We start with a nanobody of 119 residues, modelled against a histidine kinase from Solirubrobacter. It lies across a set of target strands and their adjoining loops, holding on with CDR1 and CDR3.

Here is the target, which may be a single domain of the kinase: MSEIRTLVGEAAIPVALDTTGEPRHVPEIVGASAHRVIRTALDAASSASEASVVIEYVPGALVIQVDDDGGGRCSRDFAELRELAAALGGGLRATAGPDGFRVRAWLPTEGQPPSPGAPPAPR

And here is the starting nanobody: QLQLQESGPGLVKPSETLSLTCTVSGGSVSFKLFAWGWIRQPPGKGLEWIGHIRSTGTAEYEPSLENRVTISVDTSKNQFSLKLSSVTAADTAVYYCARFDFFGELSHRGQGTLVTVSS

Modelled complex:
């Protein structure tokens, strides 16, 4: 958590950071993966003026959501992040909105892989 | 962390104006990626969206309420408000202040406050 606060505070644009759910300890690899998702998503938001990071504790997983107002015109490549989330048994979805962009990642905290052939569903 | 707290009268007379304030702590109403607004739950019914406003002043309201509702933001107090005019018994509900995310989905909700419209 403190490393993520530092990352957000050092971003080139204002970033709102929120935590939801019941905070708990997560495996070090999950925490490091969350940090990398946030860093990579914020770095990709080069044309944005603001961003939002939500860290959500759910049963069995840590969900990371990064929204920015930079628009969907720039190509963004998250293949490395998808592989990282998949290695934990989770997934990542990147969605262009009307005037912005959302990255949402599921990072299982129990090490259990997702159901075969399907990424984790959005909420 | 982020907290939303409703305040205002719990009893409003018919034809008068329902007025509620939401105090935001652990976050800022000035942040442009969020919208701030109100939902309500009448007795025995589901949640109904009332409207929301962004820090830029752009507001959207439920069409059936649009002519009676005003949502305002006060950045200096980190608050936003609801005014619903000409109330009737149909406006009796639990009112929640809420934060809506970039896609318009509910991301946070207050604990709710019951407002009863009664003479």
């Amino acid at each position: 958590m403190s490393e993520i606060r530092t990352l957000v505070g050092e971003a080139a644009i204002p970033v709102a950071l929120d935590t939801t759910g019941e905070p708990r300890h997560v495996p070090e690899i999950v925490g490091a993966s969350a940090h990398r998702v946030i860093r990579t998503a914020l770095d990709a938001a080069s044309s944005a003026s603001e961003a939002s990071v939500v860290i959500e504790y759910v049963p069995g997983a840590l969900v990371i959501q990064v929204d920015d107002d930079g628009g969907g015109r720039c190509s963004r490549d998250f293949a490395e992040l998808r592989e990282l989330a998949a290695a934990l048994g989770g997934g990542l979805r990147a969605t262009a909105g009307p005037d912005g962009f959302r990255v949402r990642a599921w990072l299982p905290t129990e090490g259990q892989p997702p159901s075969p052939g399907a990424p984790p569903a959005p909420r | 962390q982020l907290q939303l707290q409703e305040s205002g009268p719990g009893l409003v007379k018919p034809s008068e104006t329902l007025s509620l304030t939401c105090t935001v702590s652990g976050g800022s109403v000035s942040f442009k990626l969020f919208a701030w607004g109100w939902i309500r739950q009448p007795p025995g019914k589901g949640l109904e969206w009332i409207g929301h406003i962004r820090s830029t002043g752009t507001a959207e309201y439920e069409p059936s309420l649009e002519n009676r509702v005003t949502i305002s933001v006060d950045t200096s107090k980190n608050q936003f408000s609801l005014k619903l005019s000409s109330v009737t018994a149909a406006d009796t509900a639990v009112y929640y202040c809420a934060r809506f995310d970039f896609f318009g989905e509910l991301s946070h909700r207050g604990q709710g406050t019951l407002v009863t419209v009664s003479s």

Numbering runs sequentially along each chain and follows no antibody scheme. Every structure we discuss is computed, and every effect on binding is a prediction from the modelled interface, with nothing measured.

In CDR1, Phe31 rests on target Pro14, Val15, Ala16, Glu50 and Ala51. Lys32 hydrogen-bonds to target Glu50 through the backbone, while Leu33 and Phe34 sit around target Ser52. In CDR3, Arg99 and Asp101 form salt bridges with target Asp18 and Arg102, respectively. Phe102 lies against target Asp99 and Gly100, and Phe103 against target Thr95 and Arg102. Each variant is built on the best design so far, which we call the baseline, and compared with it.

## Variant 1: positions 31 and 102

Should the binder carry p.Phe31Leu and p.Phe102Asp, its predicted affinity falls. The complex cannot be placed reliably, so we have no new contacts to read. Each loop loses a ring, and the aspartate might be repelled by target Asp99, but we cannot separate the two substitutions.

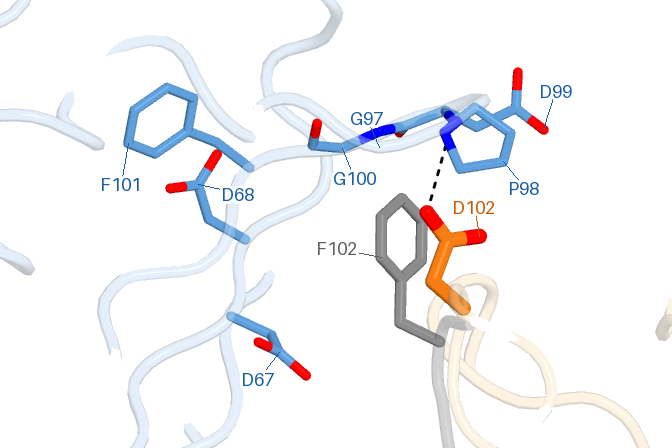
Here is p.Phe102Asp near target Asp67, Asp99 and Gly100, with the old side chain gray, the new one orange and target residues blue. Here and below, any dashes link polar atoms that lie close in one sampled model; the text follows the consensus of the predictions, so the two can differ.

## Variant 2: positions 26 and 33

Once we introduce p.Gly26Lys and p.Leu33Ile, binding is expected to increase. Gly26 only grazes target Asp18, and the lysine finds no lasting partner. Leu33 touches target residues 50 to 52, Asp68 and Asp69; isoleucine settles against Ala51, Asp67 and Asp68 and adds a backbone hydrogen bond to Glu50. Its branching may favor an extended backbone beside that strand, though neither substitution is tested alone. Both enter the baseline.

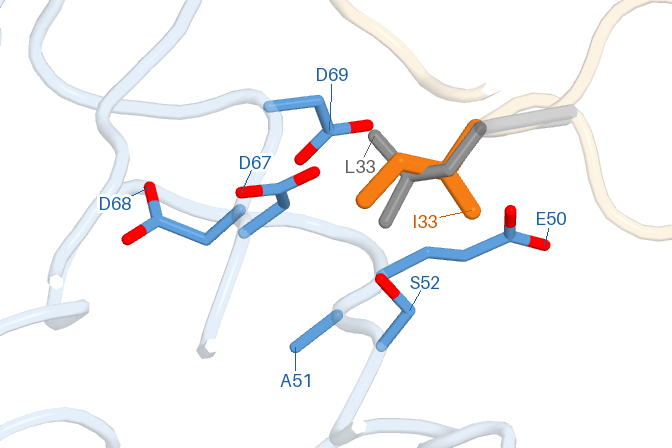
We see p.Leu33Ile among target Glu50, Ala51, Asp67 and Asp68.

## Variant 3: position 31

For p.Phe31His, predicted affinity is far lower than the baseline's, and no dependable binding arrangement emerges. Phenylalanine covers the largely nonpolar patch at target Pro14, Val15 and Ala16, which a smaller, more polar ring probably suits poorly.

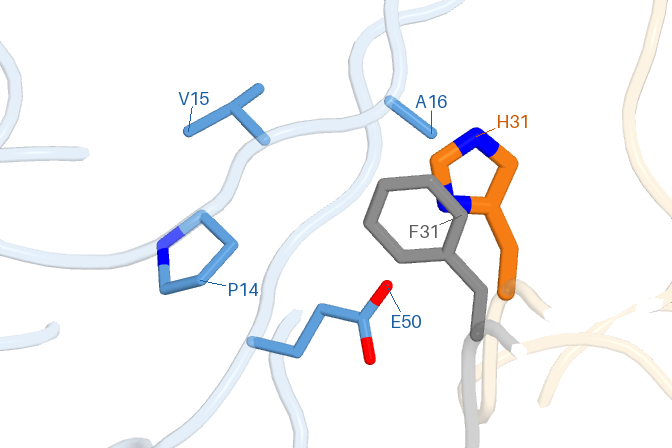
This is p.Phe31His beside target Pro14, Val15, Ala16 and Glu50.

## Variant 4: position 34

With p.Phe34Tyr in place, the binder roughly matches the baseline in predicted binding. Either ring rests on target Ala16 and Ser52, so the hydroxyl seems tolerated. Binder Gln1, Leu2 and Ile33 pick up contacts without a clear benefit, and we keep Phe34.

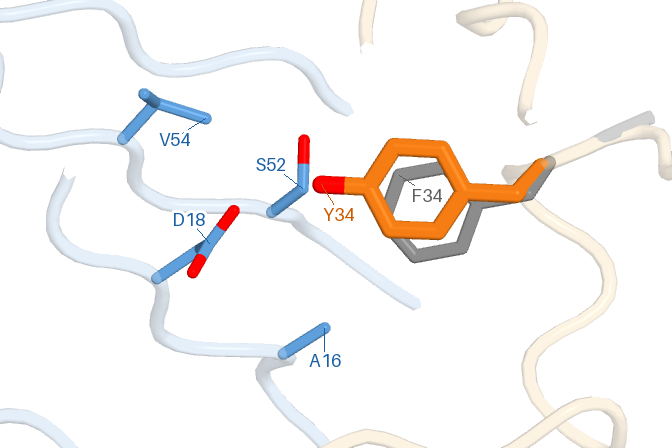
Here is p.Phe34Tyr with target Ala16, Asp18, Ser52 and Val54.

## Variant 5: positions 101 and 103

Together, p.Asp101Arg and p.Phe103Glu are expected to weaken binding. Position 101 gives up its salt bridge to target Arg102 and now only brushes the surface. Glu103 forms its own bridge to that arginine but loses the ring's contacts with target Asp67 and Phe101. Apparently the new charge pair cannot cover the combined losses.

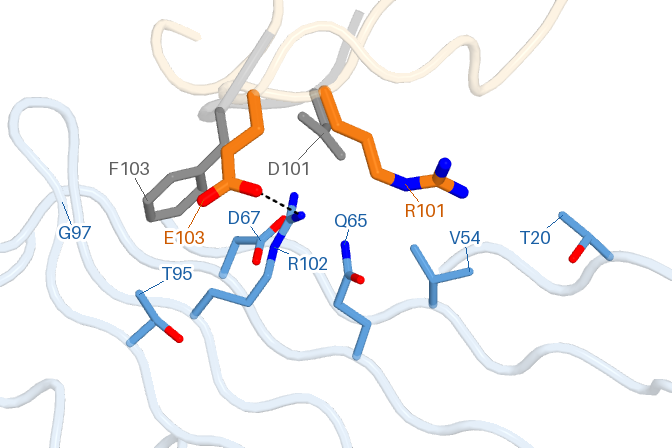
We see p.Asp101Arg and p.Phe103Glu around target Gln65, Asp67 and Arg102.

## Variant 6: position 100

Should the binder carry p.Phe100Trp, its predicted affinity rises. Neither ring holds a steady contact with the target, so the contacts do not explain the gain. The larger ring might support the shape of CDR3, but that is conjecture. Trp100 joins the baseline.

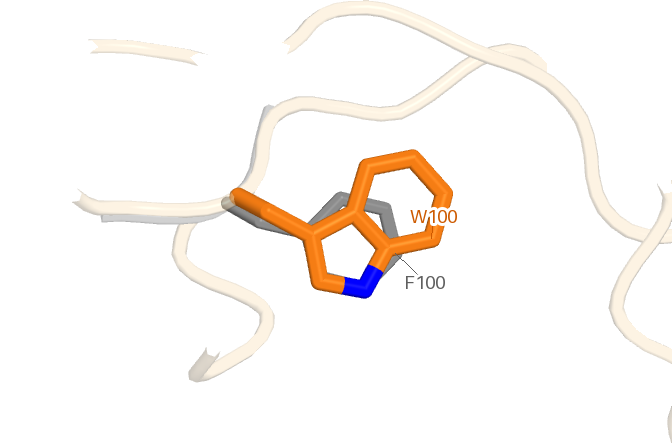
This is p.Phe100Trp, with no target residue near enough to draw.

## Variant 7: position 101

Once we make p.Asp101Ser, binding is expected to decrease. Aspartate sits close to the like charge of target Asp67, yet it also forms a salt bridge with target Arg102. Serine removes that repulsion and keeps only a hydrogen bond to the arginine. The bridge appears to be worth more than the repulsion costs.

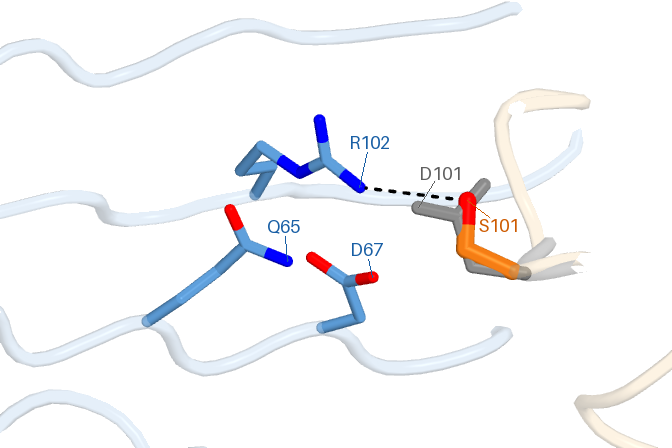
Here is p.Asp101Ser beside target Gln65, Asp67 and Arg102.

## Variant 8: position 103

For p.Phe103Asn, computed affinity is far below the baseline's. The phenylalanine spans target Asp67, Gly100, Phe101 and Arg102, whereas with asparagine the binder's position becomes uncertain. A short polar amide presumably cannot replace that broad surface.

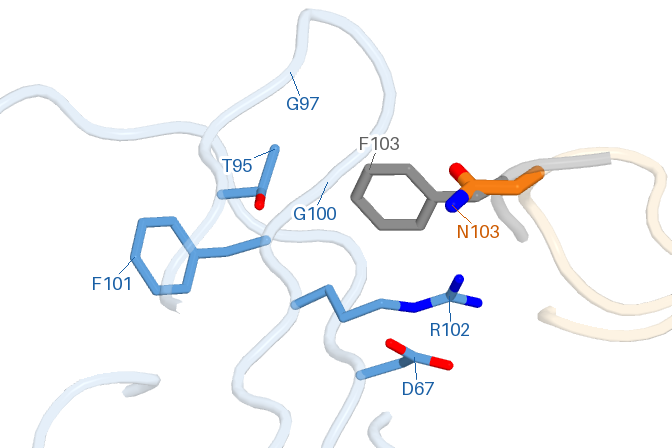
We see p.Phe103Asn near target Asp67, Gly100, Phe101 and Arg102.

## Variant 9: positions 31 and 32

With p.Phe31Tyr and p.Lys32Thr in place, the binder is predicted to underperform the baseline by a wide margin. Beforehand, Phe31 covers the patch around target Val15, and Lys32 hydrogen-bonds to target Ser49 and Glu50. Afterward we have no trustworthy structure, and this pair alone cannot tell us which substitution matters more.

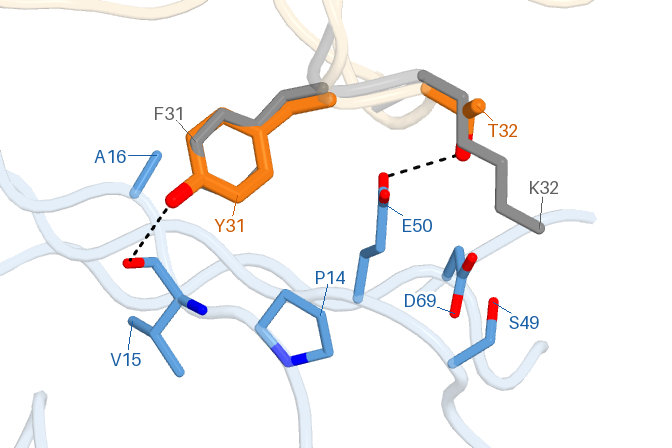
Here are p.Phe31Tyr and p.Lys32Thr with target Pro14, Val15, Ser49 and Glu50.

## Variant 10: position 103

The substitution p.Phe103Gln is expected to weaken binding. Glutamine lies against target Arg102 and hydrogen-bonds to it, but lacks the ring's contacts with target Asp67, Gly100 and Phe101. Binder Lys32 also loses its bond to target Ser49. The added hydrogen bond seems a poor trade.

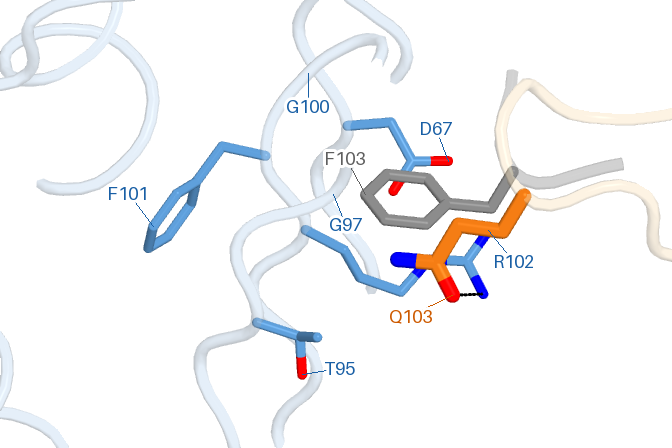
This is p.Phe103Gln beside target Gly100, Phe101 and Arg102.

## Variant 11: position 103

Should the binder carry p.Phe103Ala, its modelled affinity falls. With the ring gone, this position scarcely reaches target Arg102. Binder Phe102 shifts its contacts from target Asp69 to Asp67 and Arg102, apparently without making up the difference.

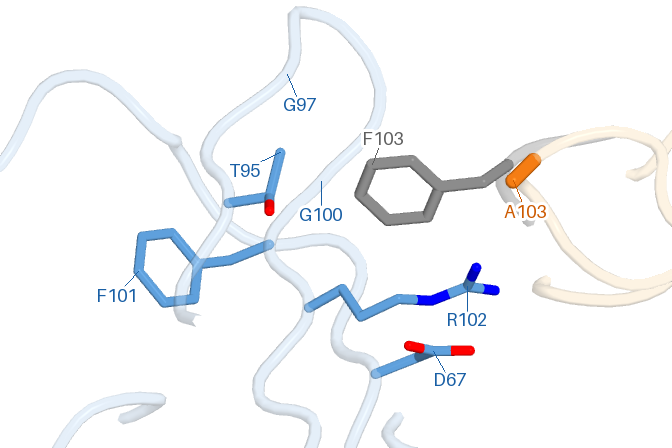
We see p.Phe103Ala with target Asp67, Phe101 and Arg102.

## Variant 12: position 103

Once we introduce p.Phe103Leu, binding is expected to decrease. Of the ring's partners, leucine retains only target Arg102. Elsewhere, binder Lys32 loses its bond to target Ser49, and binder Arg99 its bridge to target Asp18. Being hydrophobic seems insufficient here, and the replacements together suggest a need for a broad, flat ring.

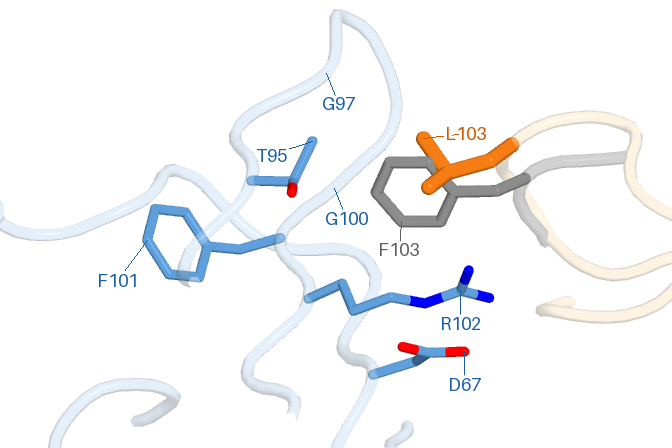
Here is p.Phe103Leu near target Gly100, Phe101 and Arg102.

## Variant 13: position 32

For p.Lys32Asn, predicted affinity is lower than the baseline's. The backbone hydrogen bond to target Glu50 survives, but the bond to target Ser49 goes, and binder residues 31 and 32 both stop packing against Glu50. Lysine's reach probably matters, and its charge may suit the neighboring glutamate.

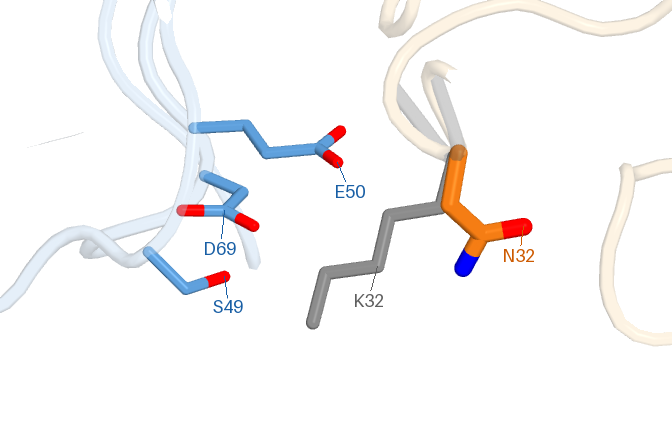
This is p.Lys32Asn beside target Ser49, Glu50 and Asp69.

## Variant 14: position 32

With p.Lys32Thr alone, the binder is predicted to underperform the baseline. Threonine keeps the backbone bond to target Glu50 and adds another hydrogen bond there. Like asparagine, however, it loses the Glu50 packing and the Ser49 bond. The drop is smaller than in variant 9, which suggests that Tyr31 adds a cost of its own in that pair.

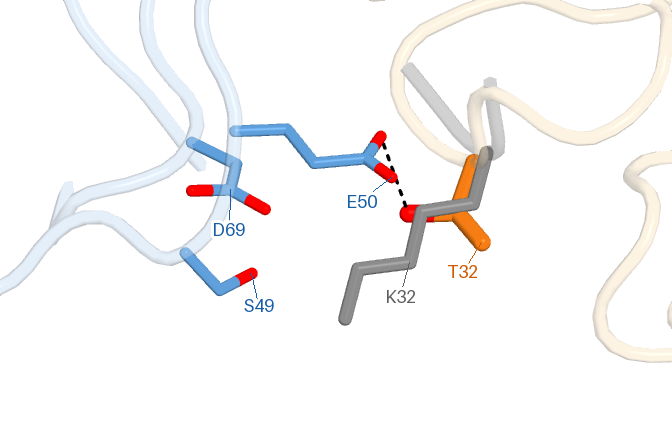
We see p.Lys32Thr with target Ser49, Glu50 and Asp69.

## Variant 15: position 102

The substitution p.Phe102Ile is expected to improve binding greatly. Isoleucine keeps the ring's contacts with target Asp69, Asp99 and Gly100 and adds Asp67, while binder Phe103 exchanges target Asp67 for Thr95. A compact, branched side chain may fit this spot better and let the neighboring ring settle. We carry Ile102 forward.

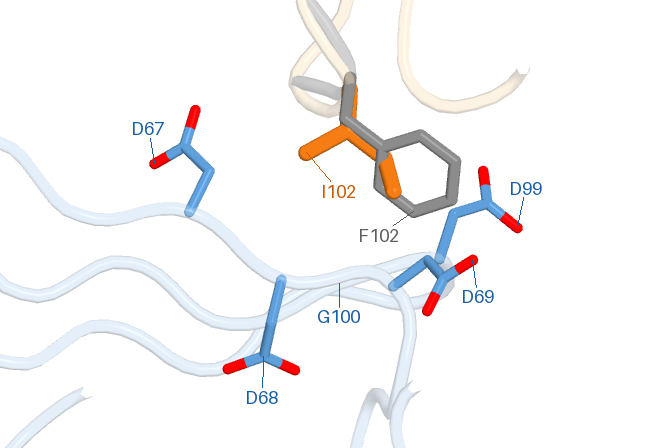
Here is p.Phe102Ile among target Asp67, Asp69, Asp99 and Gly100.

## Variant 16: position 34

Should the binder carry p.Phe34Asn, its predicted affinity falls. Asparagine only skims target Ala16 and Ser52, where phenylalanine lies against both. Since tyrosine is tolerated here, lost ring surface is a likelier cause than the mere presence of a polar group.

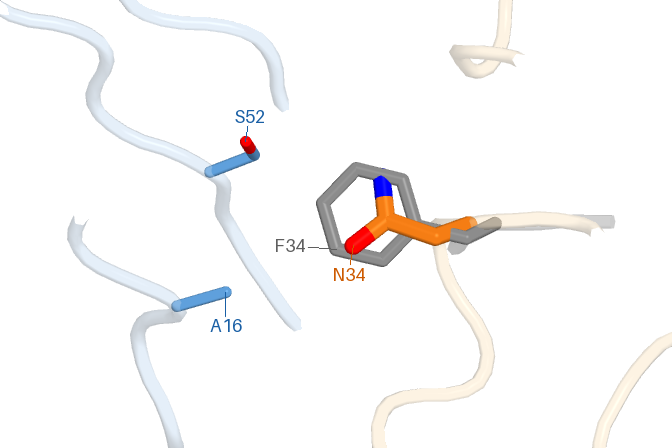
This is p.Phe34Asn next to target Ala16 and Ser52.

## Variant 17: position 31

Once we make p.Phe31Arg, binding is expected to decrease. Arginine still reaches target Ala16 but lets go of Pro14 and Val15. As with histidine, we can infer that a polar side chain is a poor cover for this nonpolar patch.

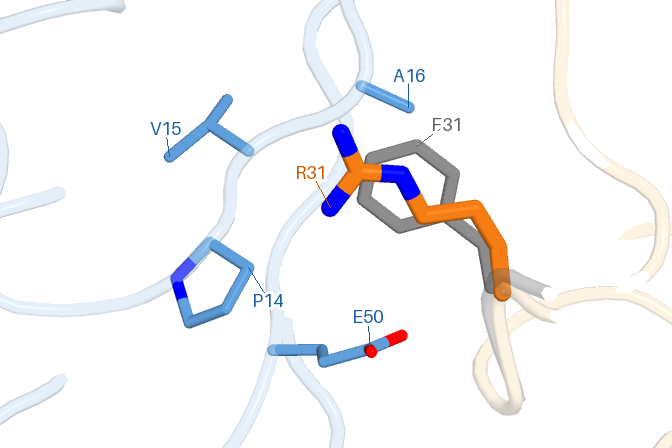
We see p.Phe31Arg beside target Pro14, Val15 and Ala16.

## Variant 18: position 33

For p.Ile33His, computed affinity is far lower than the baseline's. Histidine keeps the backbone bond to target Glu50 and gains a hydrogen bond to Ser52, but loses touch with Asp67 and Asp68. Binder Ile102 also loses target Gly100. Isoleucine's value may lie in spanning neighboring strands, which histidine does not do.

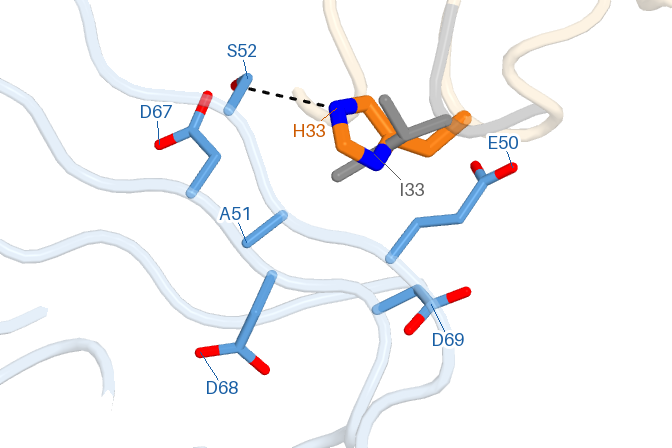
Here is p.Ile33His among target Glu50, Ser52, Asp67 and Asp68.

## What this target wants

The best design of the series carries p.Gly26Lys, p.Leu33Ile, p.Phe100Trp and p.Phe102Ile. Its interface is modelled with confidence, and it is predicted to bind far better than the starting nanobody.

Here is its sequence: QLQLQESGPGLVKPSETLSLTCTVSKGSVSFKIFAWGWIRQPPGKGLEWIGHIRSTGTAEYEPSLENRVTISVDTSKNQFSLKLSSVTAADTAVYYCARWDIFGELSHRGQGTLVTVSS

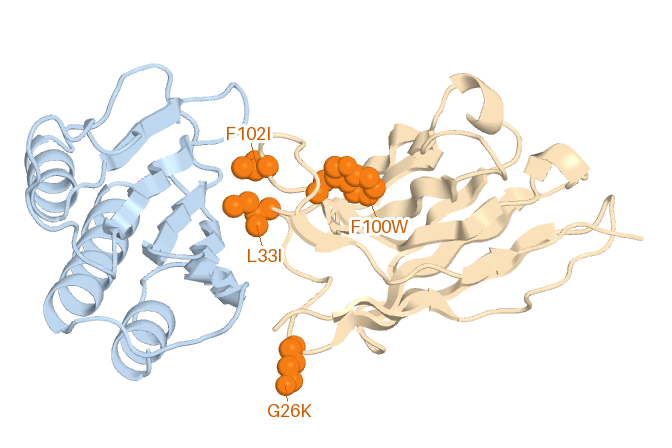
This is the whole final complex, with the target pale blue, the binder pale orange and the side chains that differ from the start as orange spheres.

In CDR1, the predictions favor phenylalanine at 31, over target Pro14, Val15 and Ala16, and a long lysine at 32, reaching target Ser49 and Glu50. They favor a branched, nonpolar isoleucine at 33, between target Ala51 and Asp67, although its gain comes paired with Lys26. Position 34 takes either phenylalanine or tyrosine against target Ala16 and Ser52.

In CDR3, they favor an acidic Asp101 to pair with target Arg102, a compact Ile102 against target Asp67, Asp69, Asp99 and Gly100, and an aromatic Phe103 spread from target Thr95 to Arg102. Tryptophan is preferred at 100, for reasons the contacts leave open. Around this core, binder Leu2, Arg99 and His108 bond to target Asp18, and binder Glu105 pairs with target Arg102, though no variant tests those positions.

Finally, the predictions argue against polar replacements at 31, shorter side chains at 32, histidine at 33, removing the negative charge at 101, and giving up the rings at 34 or 103. At 32, 33 and 103 alike, a variant that gains a hydrogen bond while losing packing is predicted to bind more weakly, so on this surface we preserve the packing first.